Reading a minibinder interface on a Clostridioides difficile rhodanese-like protein

The target, a rhodanese-like domain-containing protein: MTNDFKKEKKEDYFVNLKAISTEVLQEKVQDNAWVIVDTRLNDAYNGWKLDGVKRGGHIKGAVDFSANWLSVYSDRKDEVLEQALKTKRIDLDKNIVLYDANGKDALVVADYLSKKGYKYLYKYDIKQWADDENLPMERYKNYQMIVPAFIIKDILDGKIPETLKIQRI

The starting binder, a helical minibinder of 87 residues: MTKNEIINKFIDKVLELLKKLDKNEVKKAEGLIKIAVYLSQYEDGDDLDEVKSFIISNLLEYGLPDSILSELIDSYEDFIAELKKAE

In silico complex, binder last:
């Protein structure tokens, strides 16, 4: 037995991501030292209501970096992920809030960023933000035309979803 | 080249890549379709940083063949370089 084994039992640090309160987050969304990252599916970021979140879209000022991208099998995956971090200004010297709705996506992205040397990582539950109508959210212009794959399959099968019938006129 | 011509050229490439996919593998096409639909709505004056951010968010599609993904990434890099040169 040695005391070194007890000191080395800090491997769970990645799952003990510090939560940030809504009040602190409100102060930080306009702060250039902070980056707010939506880790959910891109569809939710774009404007669709998913996972029981009461408003579609993302926290005003947030960028997206989906946990789903990390499960892709490609020789070029790391190259694209690094371009995404650069393009979206998810920089090493920033305080980074990773938010999700399922309690899991933010942790998956946090594990990835931690392994790349990111040190200042926080988690947040977007349901808290979406439940308060006074907290600003954004959506992509015409997000309804940027449809999930199951709607695209319906279109290819000759079905026209109701949401597209009105918008195309 | 104008911004519209550069965007249309990239859309044409995305549609070319879409044709290389098996018709029964619609899920593999999701990112390509989203990019094409998004860019078809581009209007002069739209924020190009948001355009770049949207496209990069859709480059990693579950199940795209590596050869098609590589062409898409290379085309995206050319597209970004051409946008930088457009005034």
């Amino acid at each position: 037995m040695t005391n070194d084994f007890k000191k080395e039992k800090k491997e769970d640090y990645f799952v003990n991501l510090k939560a940030i309160s809504t009040e602190v987050l409100q102060e930080k969304v306009q702060d250039n030292a902070w980056v707010i990252v939506d880790t959910r599916l891109n569809d939710a970021y774009n404007g669709w209501k998913l996972d029981g979140v009461k408003r579609g879209g993302h926290i005003k000022g947030a960028v997206d970096f989906s946990a789903n991208w990390l499960s892709v099998y490609s020789d070029r995956k790391d190259e694209v992920l690094e371009q995404a971090l650069k393009t979206k200004r998810i920089d090493l010297d920033k305080n980074i809030v990773l938010y999700d709705a399922n309690g899991k996506d933010a942790l998956v992205v946090a594990d990835y960023l931690s392994k790349k040397g990111y040190k200042y990582l926080y988690k947040y539950d977007i349901k808290q933000w979406a439940d308060d109508e006074n907290l600003p959210m954004e959506r992509y212009k015409n997000y309804q035309m940027i449809v999930p794959a199951f709607i695209i399959k319906d279109i290819l099968d000759g079905k026209i979803p109701e949401t597209l019938k009105i918008q195309r006129i | 080249m104008t911004k519209n011509e550069i965007i249309n050229k990239f859309i044409d490439k995305v549609l070319e890549l879409l044709k290389k996919l098996d018709k029964n593998e619609v899920k593999k096409a999701e990112g390509l379709i989203k990019i094409a639909v998004y860019l078809s709505q581009y209007e002069d004056g739209d924020d190009l940083d948001e355009v770049k951010s949207f496209i990069i968010s859709n480059l990693l599609e579950y199940g795209l063949p590596d050869s098609i993904l590589s062409e898409l990434i290379d085309s995206y890099e050319d597209f970004i370089a051409e946008l930088k040169k457009a005034e």

The site includes target W69, V80, L81 and A84, a second nonpolar stretch around M145, I146 and I152, and charged residues such as D43, D64, R76 and K88. All structures and binding effects here are computed, not measured. Each variant mutates the incumbent, the best binder so far. Mutated positions belong to the binder, and the partners they touch belong to the target.

Q: Binder I56 touches target Q83 and A84, S57 hydrogen-bonds to D64, K88 and W69, and I73 rests on R76 and V80. Before I order I56V, S57D and I73Y together, do they hurt predicted binding?

A: Yes, severely. No reliable complex emerges, so the starting design stays. Aspartate beside target D64 may be repelled, though any of the three mutations could be responsible.

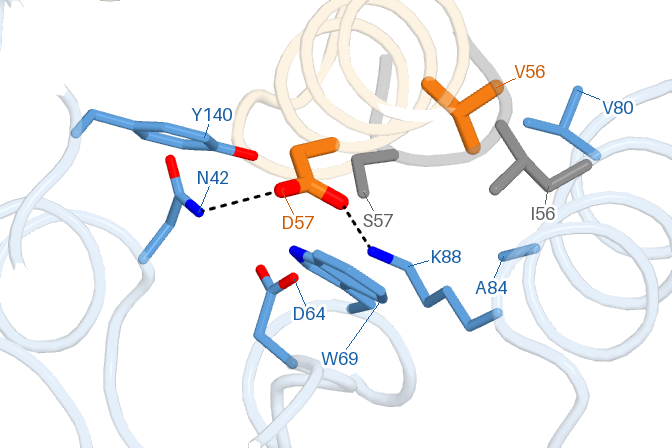
S57D and I56V near target D64, W69, A84 and K88, with old side chains gray, new ones orange and target residues blue. Each close-up shows one of several predicted models, with close polar atoms joined by dashes; only those that persist from model to model count as bonds in the text.

Q: Binder Q41 hydrogen-bonds to target N142, and L60 nestles among W69, V72, K77, V80 and L81. Would you estimate that Q41A with L60V strengthens, weakens or preserves binding?

A: Weakens, by this estimate, and the incumbent stands. A41 loses the hydrogen bond, while V60 no longer reaches V72 or K77. Both replacements are probably too short.

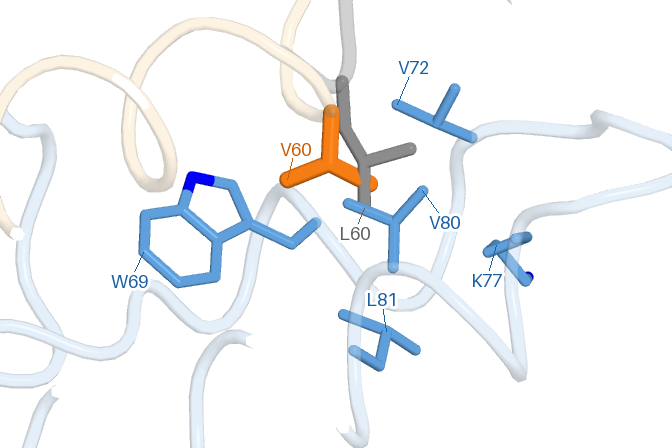
L60V among target W69, V72, K77, V80 and L81.

Q: Binder L60 fills that largely nonpolar pocket, and D66 hydrogen-bonds to target S74 near D75. Do L60H and D66E leave predicted binding unchanged?

A: No, it drops sharply, and both are discarded. H60 keeps only K77 and V80, and E66 loses the bond to S74. A polar ring plausibly suits the pocket poorly.

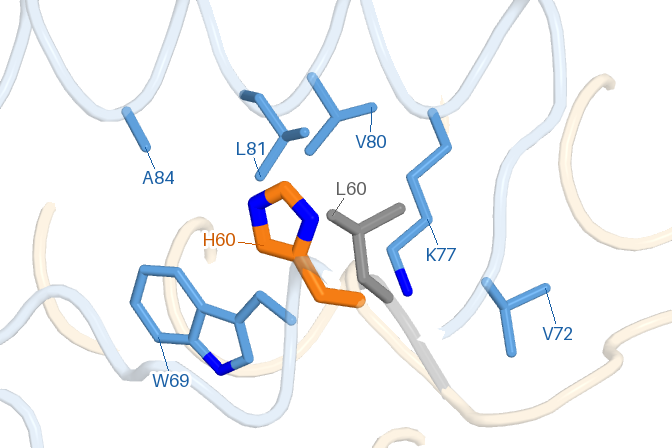
L60H beside target W69, K77, V80 and L81.

Q: Binder E30 touches target A149 and lies near the like-charged D43, while Q41 bonds to N142. Do E30D and Q41N weaken the modelled interaction?

A: No, it tightens, and this variant becomes the incumbent. N41 lies against N142 and M145, while D30 leaves A149 but remains near D43. Shorter side chains may fit more comfortably, though the contacts offer no clear explanation.

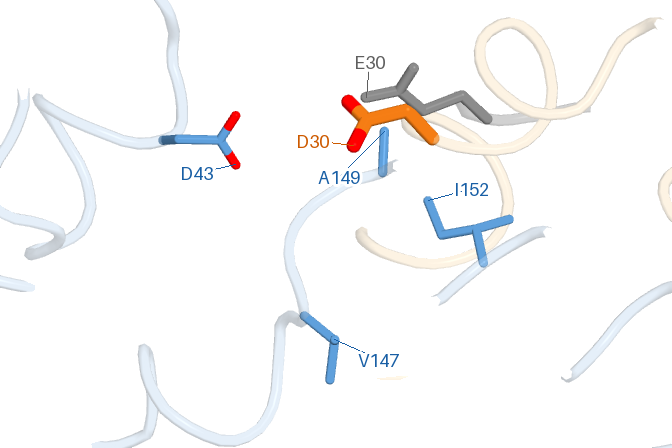
E30D with target D43, V147, A149 and I152.

Q: Binder D49 grazes target R89. E61 hydrogen-bonds to N42, N68 and W69 but sits near D43, and E77 sits near E79. Is predicted binding increased, decreased or unchanged by D49F, E61R and E77P?

A: Increased, and all three carry forward. F49 lies against V63 and K88, R61 bonds to N42 and forms a salt bridge with D43, and P77 has no lasting contact. Added nonpolar packing and the removal of two like-charge pairings could each contribute.

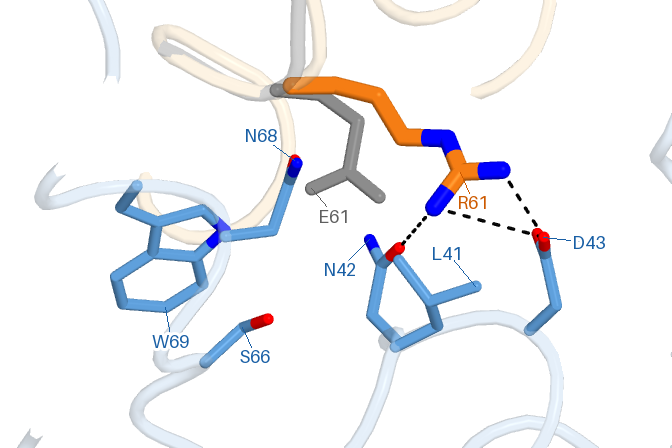
E61R near target N42, D43, N68 and W69.

Q: Binder A29 touches target I152, and K34 pairs with D43 while resting on I146. Before I order A29D with K34Y, does the pair hurt predicted binding?

A: Yes, greatly. The model cannot place the binder convincingly, and the incumbent stays. Aspartate would press a charge against a nonpolar surface, and tyrosine would add bulk while forfeiting the salt bridge.

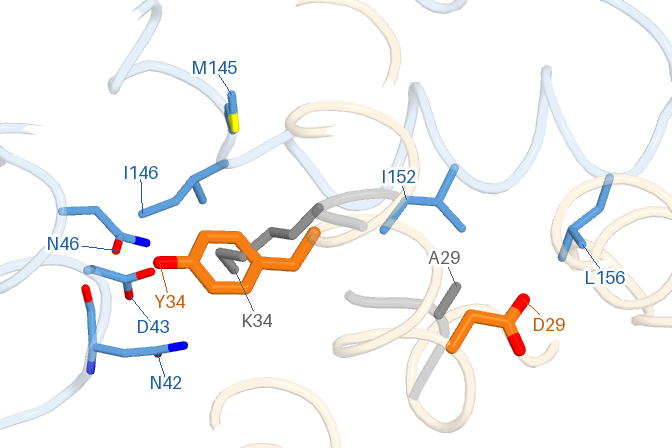
K34Y and A29D laid onto the earlier design's pose, near target D43, I146 and I152.

Q: Binder Y42 touches target I169, and D66 hydrogen-bonds to S74 and the backbone of D75, despite sharing that residue's charge. Is your estimate that Y42M with D66K strengthens, weakens or preserves binding?

A: Preserves it, roughly, so neither is adopted. M42 finds no steady partner, and K66 touches D75 without a salt bridge. Relief from repulsion may offset the lost contacts.

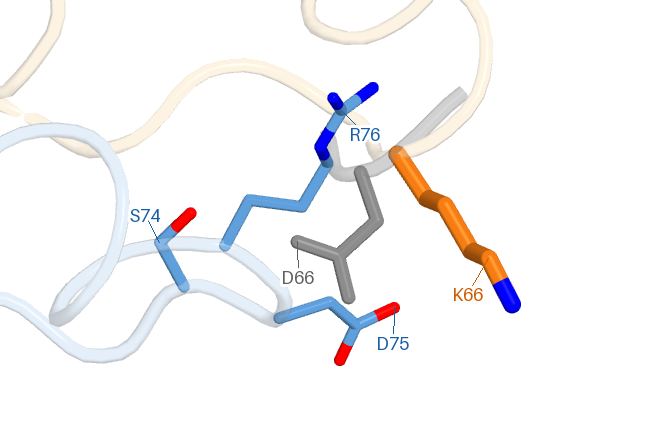
D66K beside target S74, D75 and R76.

Q: Binder R61 engages target N42 and D43, while loop residue P65 has no consistent partner. Do R61E and P65A leave predicted binding unchanged?

A: No, it rises, giving a new incumbent. The restored E61 hydrogen-bonds to W69 and the backbone of N42. A65 touches V80 and makes backbone hydrogen bonds with S74, R76 and K77. Unlike proline, alanine has a backbone NH and more freedom, which may let the loop settle against the target. Neither mutation is isolated, but the arginine's salt bridge appears dispensable.

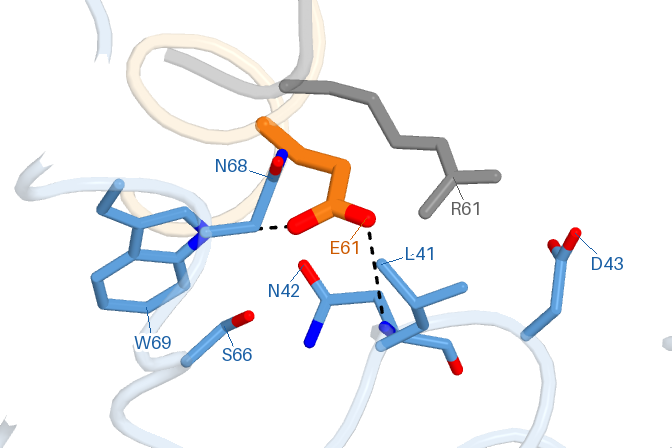
R61E near target N42, D43, N68 and W69.

Q: Binder N4 touches target I169, and L60 now contacts W69, V80 and L81. Do N4I and L60F weaken the modelled interaction?

A: Yes, by a wide margin, so the incumbent holds. I4 loses I169. F60 additionally reaches K77 and A84, yet binder A65 loses its backbone bond to target K77. The larger ring may displace the neighboring loop, so wider contact need not mean better fit.

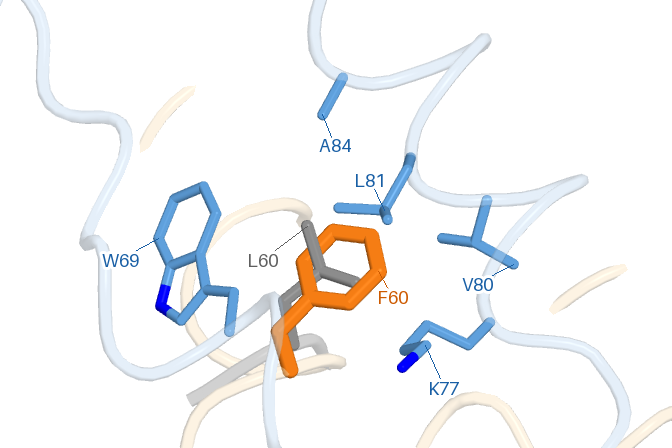
L60F among target W69, K77, V80, L81 and A84.

Q: Binder K23 hydrogen-bonds to the backbone of target L156, D46 skims K141, and A65 meets S74, R76, K77 and V80. Is predicted binding increased, decreased or unchanged by K23A, D46Q and A65S?

A: Decreased, heavily, and none is kept. A23 loses its bond, Q46 has no stable contact, and S65 only brushes Y73 and S74. Serine also has a backbone NH, so that feature alone cannot secure the loop. Its hydroxyl may sit poorly beside target V80.

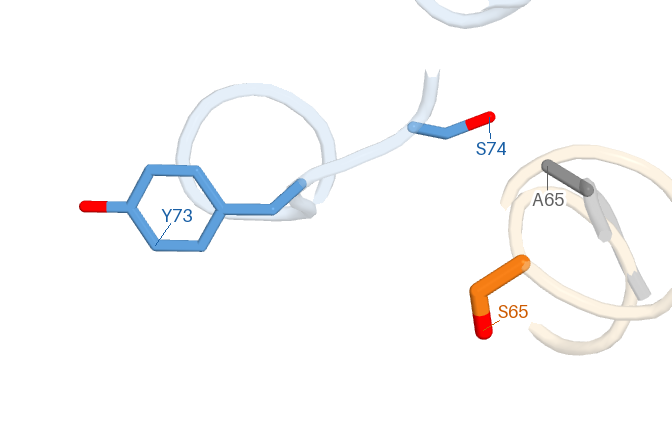
A65S near target Y73 and S74, with the old binder laid onto the new pose.

Q: Binder D30 now touches target I152, S70 hydrogen-bonds to R76, and I73 leans on that arginine. Before I order D30E, S70L and I73A, do they hurt predicted binding?

A: Yes, substantially, and the incumbent remains. E30 scarcely reaches I152, L70 touches R76 without bonding, and A73 lets go of it. A looser hold on this arginine is one plausible cause.

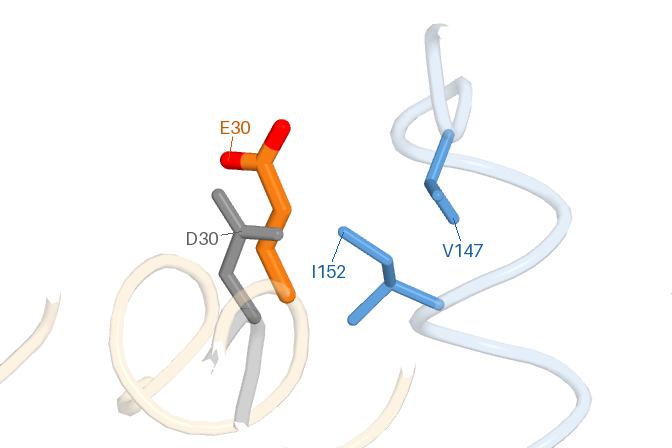
D30E beside target V147 and I152.

Q: Binder L15 lightly contacts target R168, and I73 lies against R76. Would you estimate that L15H with I73V strengthens, weakens or preserves binding?

A: Weakens it greatly, by this estimate, so both are dropped. H15 just grazes I160, and V73 touches V80 instead of R76. Binder A65 also loses its bond to target K77, suggesting that even a small trim may unsettle this region, though H15 could share the blame.

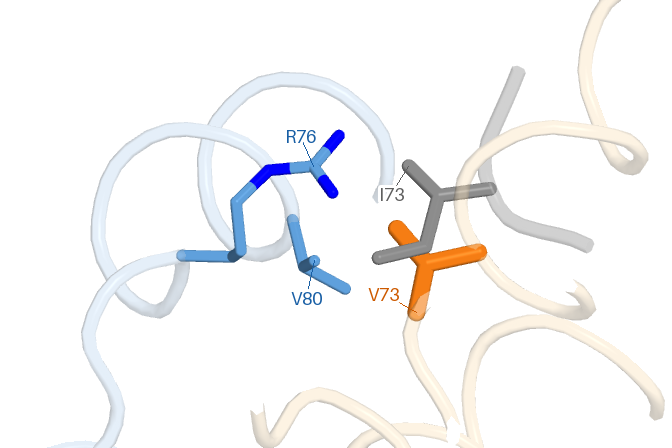
I73V with target R76 and V80.

Q: Binder L60 sits against target W69, V80 and L81, and I73 against R76. Do L60I and I73D leave predicted binding unchanged?

A: No, it falls steeply, and the incumbent stays. I60 loses L81, and D73 makes no steady contact despite the nearby arginine. Both positions seem to depend on nonpolar shape, and isoleucine branches closer to the backbone than leucine does.

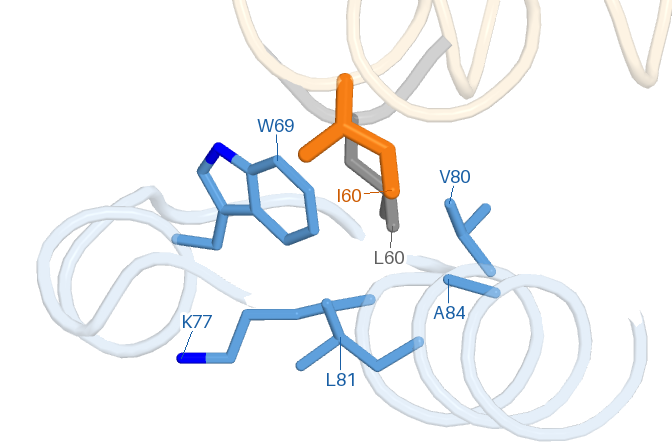
L60I among target W69, V80 and L81.

Q: Binder L15 skims target R168, while S57 hydrogen-bonds to D64 and K88 and touches W69. Do L15M and S57E weaken the modelled interaction?

A: Yes, drastically, and neither is retained. M15 reaches I166. E57 forms a salt bridge with K88 but brings its charge close to D64, and binder S53 loses its bond to target K88. A small neutral hydroxyl can serve both charged partners, which an acid probably cannot.

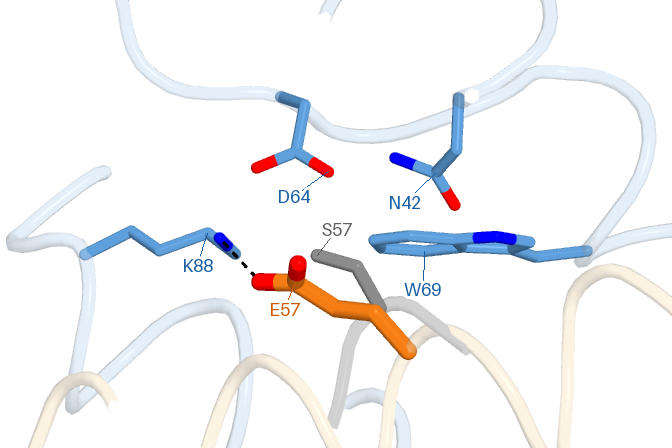
S57E beside target D64, W69 and K88.

Q: Binder D46 makes faint contact with target K141, and L60 occupies the W69, V80 and L81 pocket. Is predicted binding increased, decreased or unchanged by D46Y with L60E?

A: Decreased, enormously, with no credible complex, so the incumbent stands. Burying a carboxylate in a nonpolar pocket is the likeliest cause, although D46Y is not tested alone.

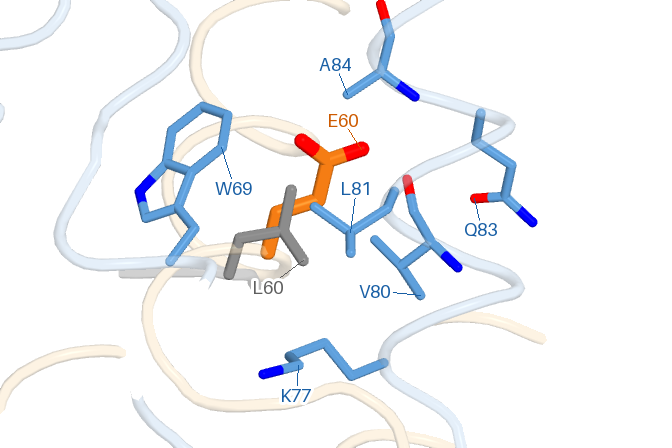
L60E laid onto the earlier design's pose, among target W69, V80, L81 and A84.

The best design overall comes from the R61E and P65A variant. It carries E30D, Q41N, D49F, P65A and E77P, with E61 back as it began. Its interface is confidently modelled, and it is predicted to bind far better than the start.

The final binder: MTKNEIINKFIDKVLELLKKLDKNEVKKADGLIKIAVYLSNYEDGDDLFEVKSFIISNLLEYGLADSILSELIDSYPDFIAELKKAE

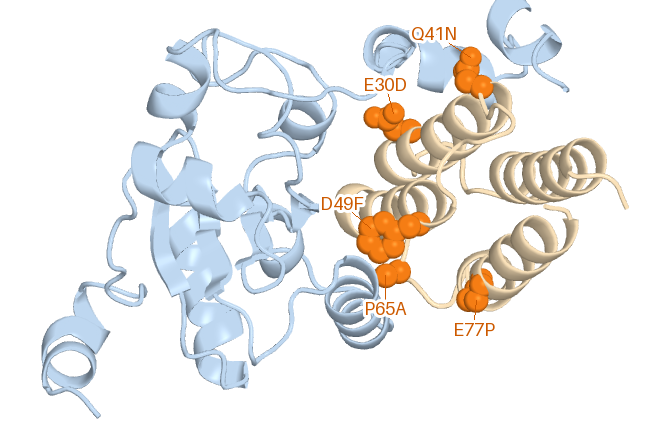
The final complex, with the target pale blue, the binder pale orange and side chains that differ from the start as orange spheres.

Because mutations always come in groups, the preferences at single positions are inferences. The predictions favor leucine at binder 60 against target W69, V80 and L81, a small neutral serine at 57 between target D64 and K88, and glutamate at 61 bonding to target N42 and W69. They favor alanine at 65, whose backbone meets the target from S74 to K77, and binder S70, I73 and D74 around target R76.

Elsewhere, the favored design sets binder A29, I33 and V37 against the target's nonpolar stretch from M145 to L156. It uses short polar residues at 30 and 41 and phenylalanine at 49 against target K88.

The predictions argue against acids at 29, 57, 60 and 73, against reshaping L60 or shortening I73, and against assuming that a new salt bridge is worth the close packing and hydrogen bonds it displaces.